# Fitting a helical minibinder to a YbaB/EbfC family protein

The starting design was a 76-residue minibinder that laid two helices along the long N-terminal helix of its target, a YbaB/EbfC family DNA-binding protein from Microbacterium.

Target: MDQTAAEEVREALQRIDEQVAQAAAHADEMQLLAAQISELSAEVSSPRGEVSITVDVSGRLTDLRFDDSAFDLTPRELSALVLDAVAEGYRRTSTASVDLAEATLGPQSPTVAHLRDGVEANAPRINRPDEGTIR

Starting binder: MIKEIIKFYYKEDFDPQIEEIIALIELILENPNSEEAKKAAKEVKRQARKIIKEYVKYVGPDSEEVQELIELIKKL

Here is the predicted structure of the unmutated complex.
Amino acid sequence: MDQTAAEEVREALQRIDEQVAQAAAHADEMQLLAAQISELSAEVSSPRGEVSITVDVSGRLTDLRFDDSAFDLTPRELSALVLDAVAEGYRRTSTASVDLAEATLGPQSPTVAHLRDGVEANAPRINRPDEGTIR
Amino acid sequence: MIKEIIKFYYKEDFDPQIEEIIALIELILENPNSEEAKKAAKEVKRQARKIIKEYVKYVGPDSEEVQELIELIKKL
């Protein structure tokens, strides 16, 4: 190896070191973002407060509460309110996830684009329970 | 879904650096016997190990990129 090639190696290593430091800082931001998103949940109440639910970022129903006024409803009406609240909870946690990623990474980030695409592809349609087969 | 996005983004940041390190190792191996080459090999190995540590955190040790780099370091 001659002096010119050795100098090119040294310059390349310096450039790589800078890019690795930048990528490591970016990876730390990504880990922090993932932790923040993992903690998101939404508490949703029906319009008159008959039902309150909590949905986490995985779409898991983690709390369900009925007010006394819920018992003025038919079972079918109550089921519809629960399903509507769950759908809204999913929309809120999904939107909050994308908003948090955008606030952290910027609106032009490929990560934000991937998250937004995932939210639209996974949007559930939960508002057609089969009335004839409730067990 | 967040873990997969982190892996994707992390690969985007690091794969070019791995390719550049591989190119530097190949350059050293063309004429490995000079004092300049031995010094460059030592510096390149140090940087390569640093990259492997960071890459493995998110992409894992079984990637083709990491395995190729490990094998090339052995030749230095």

The binder's first helix ran from I2, against target A34 and I37, to I28, against target M1. Its second helix returned past target L13, I16, V20 and A27. Salt bridges joined binder E20 to target R15 and binder K50 to target D17.

All structures and effects on binding were computed rather than measured. Each mutant was made from the running best and compared with it. Residues below belong to the binder unless labelled as the target's.

## The middle of the first helix

The first mutation was Q to I at position 17, where glutamine had rested against target Q19. Carrying it, the binder improved in predicted binding and became the running best. I17 kept that contact and added target V20, although I21 lost target I16. A branched hydrocarbon probably suited the nonpolar valine better than an amide did.

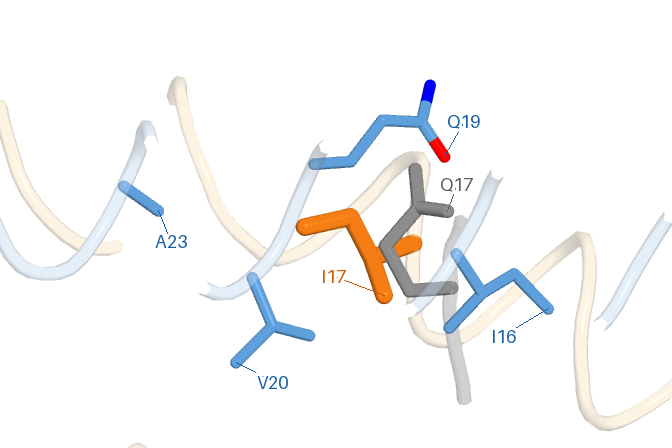
Q to I at position 17, with the old side chain gray, the new one orange, and target I16, Q19, V20 and A23 blue. Dashes in these pictures mark polar contacts in a single prediction; the text goes by what most predictions agree on, which may be fewer bonds.

Next, I to N at position 17 replaced the isoleucine lying against target Q19 and V20. The predicted effect was much weaker binding, and I17 stayed. The mutant could not be placed reliably on the target, suggesting that a short polar group served this patch poorly.

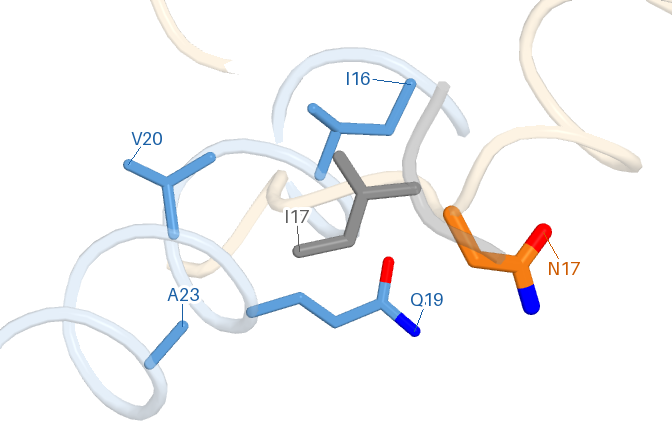
I to N at position 17, overlaid on the earlier pose beside target I16, Q19, V20 and A23.

E to K at position 12 reversed a charge that only grazed target P110 and T111. Swapping in lysine left predicted binding about the same, and it was not kept. K12 found no lasting partner, so charge probably mattered little at this edge.

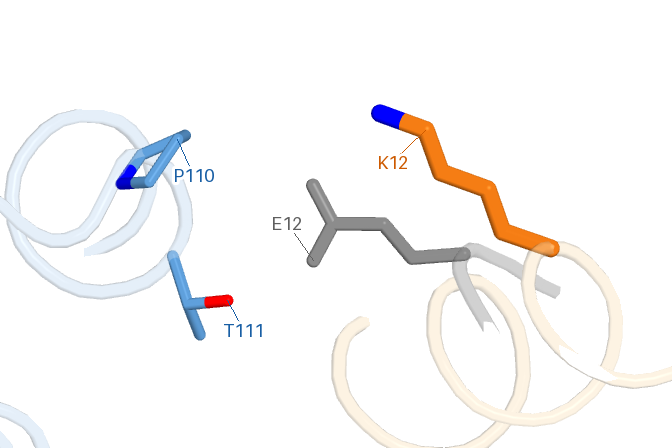
E to K at position 12, near target P110 and T111.

## The ends of the interface and the connecting loop

One mutant combined I to H at position 5, Y to N at position 10 and E to I at position 36, whose old residues had touched target L115, A27 and A6, respectively. Together they helped modelled binding and entered the running best. H5 hydrogen-bonded to target H114, N10 stayed against target A27, and I36 met target M1 and Q3. Y58 also gained target A24 and D28, while Y9 lost its hydrogen bond to target H26. No single mutation could be credited.

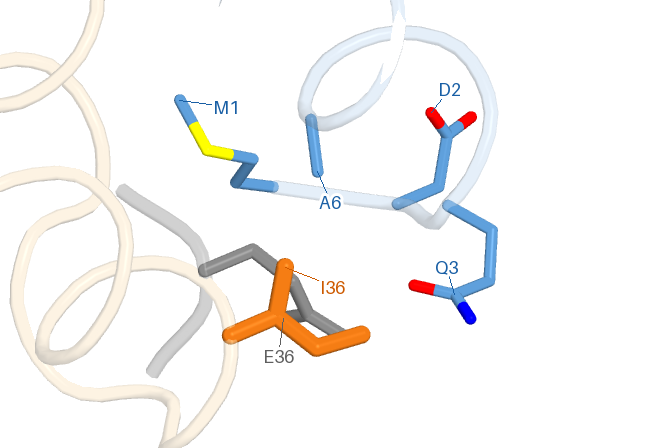
E to I at position 36, with target M1, D2, Q3 and A6.

S to D at position 34 altered a loop residue that now just brushed target M1. With aspartate, the binder was greatly impaired in predicted binding, so serine remained. D34 hydrogen-bonded to the backbone of target M1, but I28 and A37 lost that methionine, and I2 lost target A34. The carboxylate may have disturbed nearby nonpolar packing.

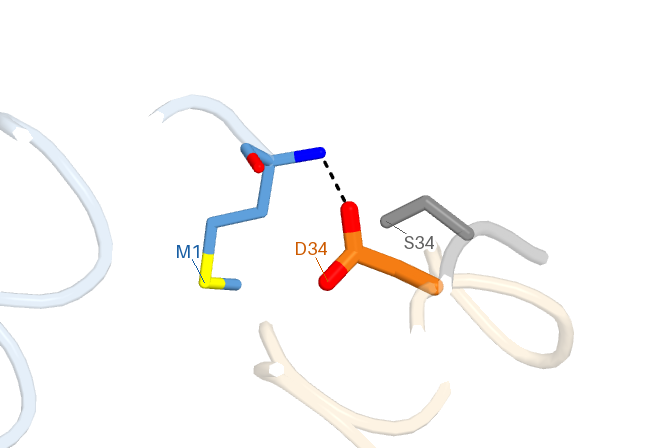
S to D at position 34, beside target M1.

H to N at position 5 replaced the partner of target H114, while E to K at position 54 changed a residue skimming target V20 and A24. The predicted effect was neither stronger nor weaker binding, and neither mutation was retained. N5 had no steady contact and K54 stayed marginal. New contacts from I2 to target L33 and T111 may have compensated.

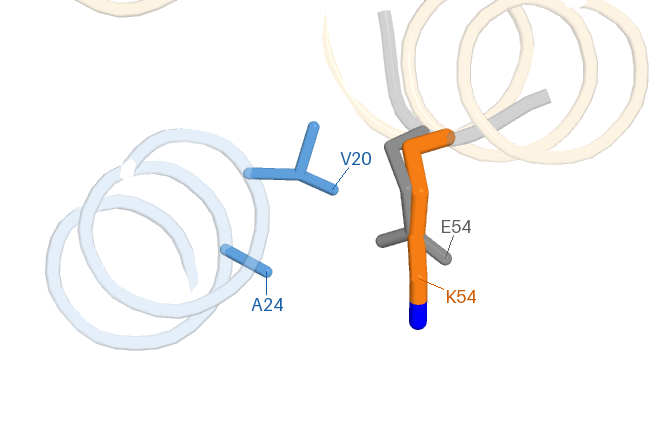
E to K at position 54, near target V20 and A24.

## Along the target's N-terminal helix

F to L at position 14, S to T at position 34 and A to F at position 40 came together. F14 had leaned on target A23, while S34 grazed target M1, and A40 grazed target M1 and V9. Swapping them in gave a far weaker predicted binder, which was dropped. T34 met target M1 and F40 met target V9 and L13, but the pose shifted, L14 lacked a steady contact and H5 lost target H114. Added bulk at position 40 or the missing ring at 14 might have unseated the binder, though neither was tested alone.

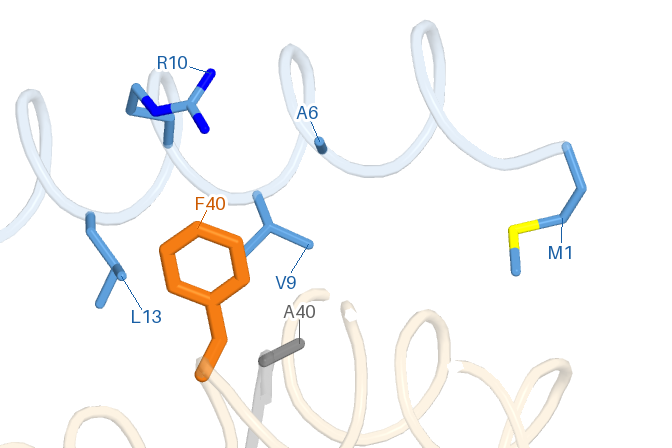
A to F at position 40, among target M1, A6, V9, R10 and L13.

Q to M at position 47 concerned a residue lying against target L13, I16 and D17. It hardly changed computed binding, and glutamine stayed. Methionine touched the same residues, suggesting that reach mattered more here than polarity.

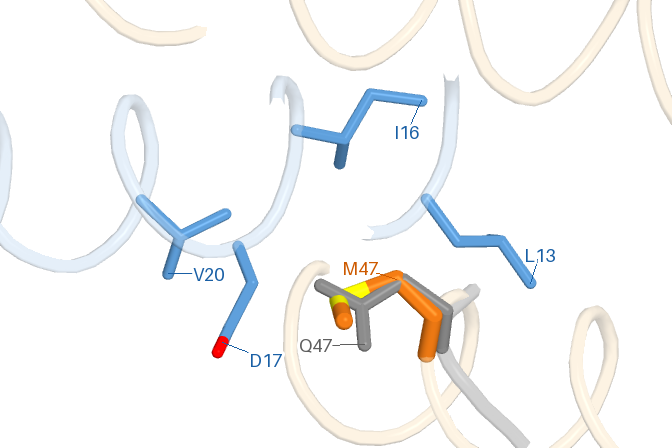
Q to M at position 47, with target L13, I16, D17 and V20.

L to E at position 24 put a charge where leucine had covered target A12 and L13. Carrying it, the binder was essentially unchanged in predicted binding, and leucine was retained. E24 kept only target A12, and H5 lost target H114. The contacts did not explain this tolerance.

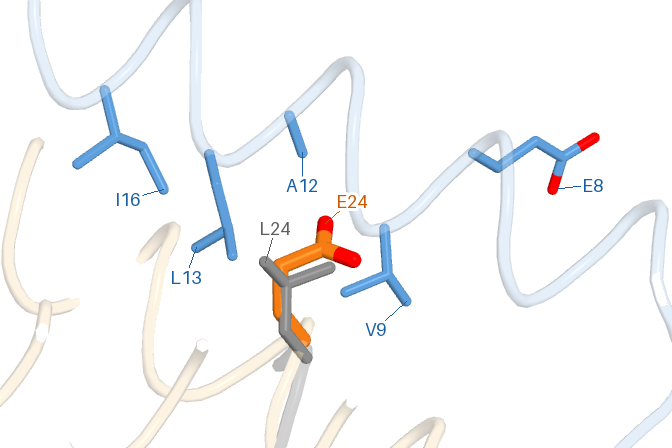
L to E at position 24, with target E8, V9, A12, L13 and I16.

I to V at position 28 accompanied I to M at position 36. Both isoleucines had touched target M1, and I36 also target Q3. The expected effect on binding was negligible, so the running best stood. V28 scarcely reached target M1, while M36 lay against target Q3 and A6, perhaps an even trade.

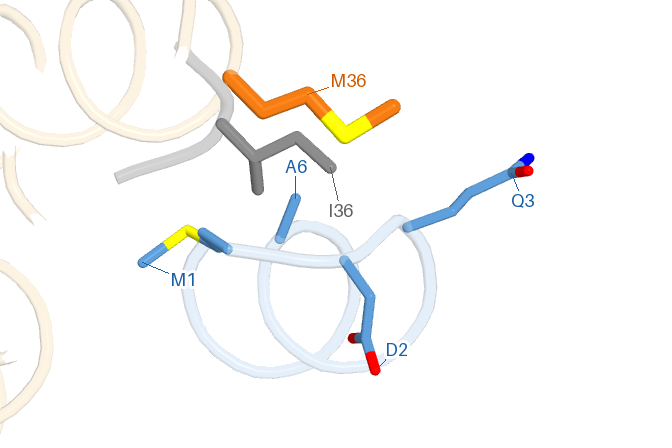
I to M at position 36, with target M1, D2, Q3 and A6.

## The flanks of the binding face

Y to Q at position 9 replaced a ring only loosely engaged with target M30, T111 and H114. Swapping in glutamine gave a stronger predicted binder and a new running best. Q9 settled against target M30, and H5 moved its hydrogen bond from target H114 to target T111. The slimmer, flexible side chain probably fitted better between the target's helices.

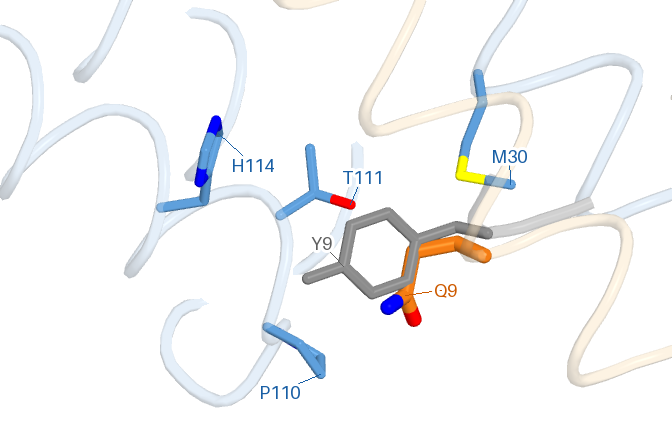
Y to Q at position 9, with target M30, P110, T111 and H114.

The next mutant joined I to L at position 21, S to D at position 34 and Q to M at position 47. I21 had brushed target I16, S34 had brushed target M1, and Q47 had rested on target L13 and I16. This combination hurt modelled binding and was discarded. L21 stayed marginal, M47 touched target I16 and D17, and Y58 lost its hydrogen bond to target D28. D34 again bonded to the backbone of target M1 as I28 lost that residue. The earlier single mutants made aspartate the likeliest cause.

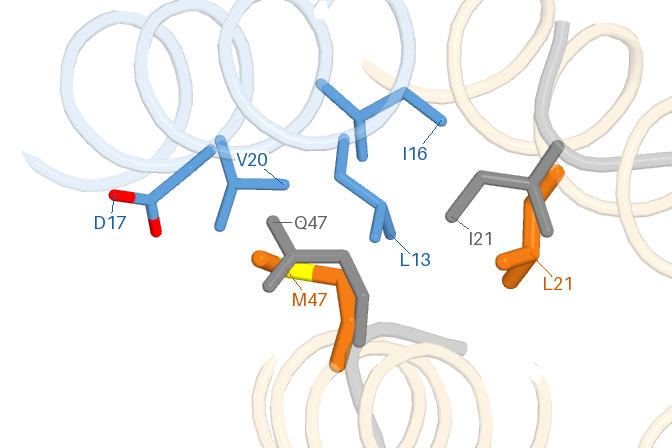
Q to M at position 47 and I to L at position 21, with target L13, I16, D17 and V20.

Q to E at position 9 changed the neighbour of target M30, and L to K at position 27 changed a residue skimming target M1 and V9. Carrying both, the binder was impaired in predicted binding, and neither was kept. E9 held target M30 and hydrogen-bonded to target T111, while K27 formed a salt bridge with target E8. However, H5 and Y58 lost their hydrogen bonds to target T111 and D28. The new interactions may not have repaid those losses and the cost of stripping water from charged groups.

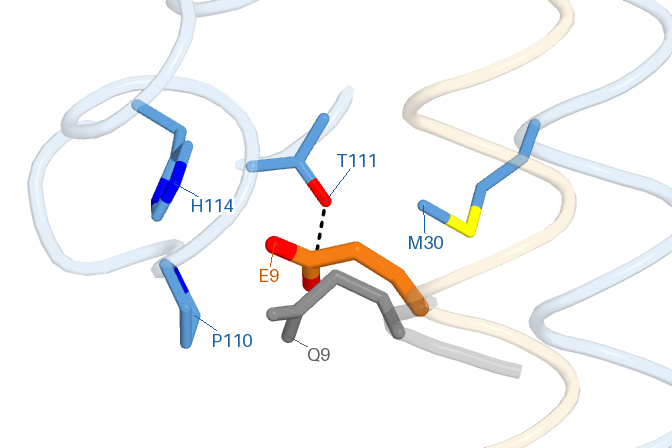
Q to E at position 9, with target M30, P110, T111 and H114.

I to L at position 2 was paired with A to L at position 40. I2 had touched target L115, whereas A40 hardly reached target M1 and V9. The computed effect was stronger binding, and both joined the running best. L2 met target A34 and L40 spanned target A6, V9 and R10, although I36 lost target M1. Leucine plausibly filled space that alanine had left empty, but the two contributions were not separated.

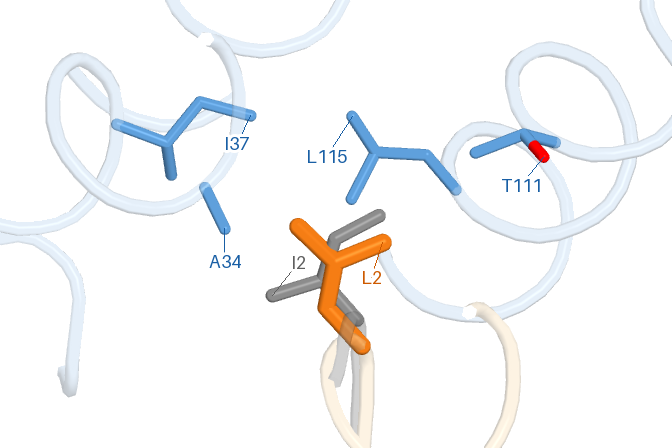
I to L at position 2, with target A34, I37, T111 and L115.

## The patch around target V20 and A23

N to S at position 10 and I to S at position 17 shortened the residue touching target A27 and the one touching target Q19 and V20. Swapping in the serines left a far weaker predicted binder, which was set aside. No dependable pose emerged. The resemblance to the N17 mutant pointed to the loss of isoleucine, without clearing position 10.

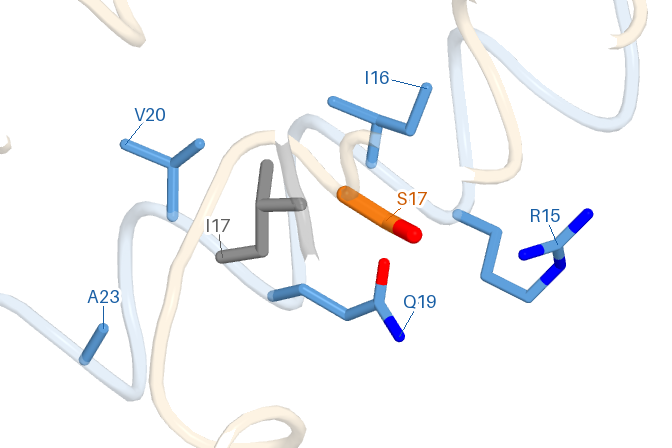
I to S at position 17, overlaid on the earlier pose beside target R15, I16, Q19, V20 and A23.

F to P at position 14 removed the ring resting on target A23. It severely hurt predicted binding, and phenylalanine stayed. The binder's placement became uncertain. Proline lacks the backbone NH needed for helical hydrogen bonding, so it may have distorted the helix as well as removing a contact.

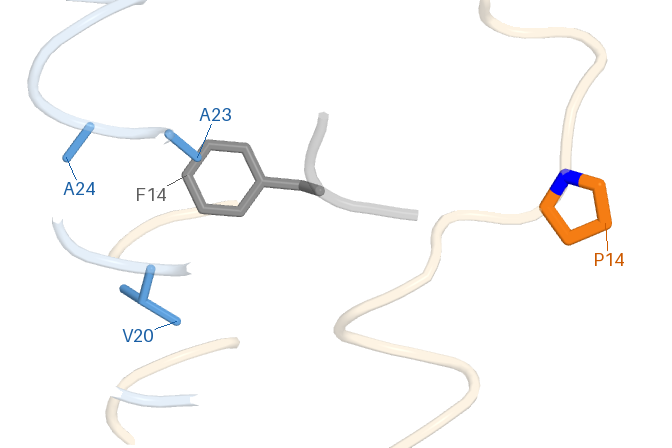
F to P at position 14, overlaid on the earlier pose beside target V20, A23 and A24.

## The interface as a whole

The best design carried L2, H5, Q9, N10, I17, I36 and L40. Its interface was modelled with confidence, and its predicted binding was far better than that of the starting design.

Final binder: MLKEHIKFQNKEDFDPIIEEIIALIELILENPNSEIAKKLAKEVKRQARKIIKEYVKYVGPDSEEVQELIELIKKL

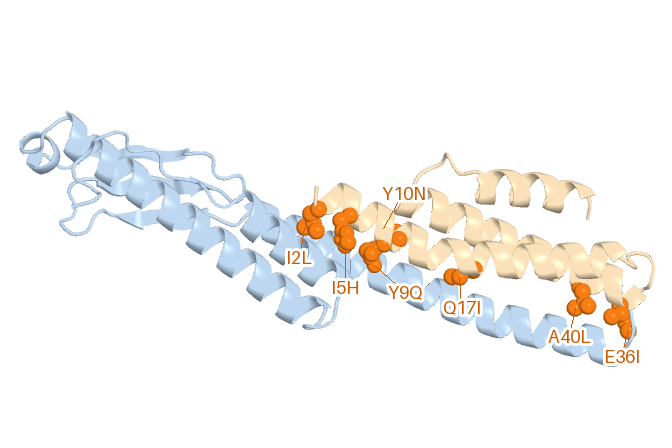
The final complex, with the target pale blue, the binder pale orange and side chains differing from the start as orange spheres.

The predictions favored nonpolar packing along the target's long helix: isoleucine at position 17 against target Q19 and V20, phenylalanine at 14 against target A23 and, as a pair, leucines at 2 and 40 against target A34 and the patch around target V9. V44 and I51 continued this surface, bordered by the E20 and K50 salt bridges and by hydrogen bonds from D13 and Y58 to target H26 and D28, though none of these was varied. Near target M30 and T111, the models preferred neutral glutamine at position 9, alongside H5.

Positions 12, 24 and 47 tolerated the single mutations tried. The predictions disfavored small polar residues at 17, proline at 14 and aspartate at 34, and they did not reward new hydrogen bonds or salt bridges for their own sake when existing contacts were lost.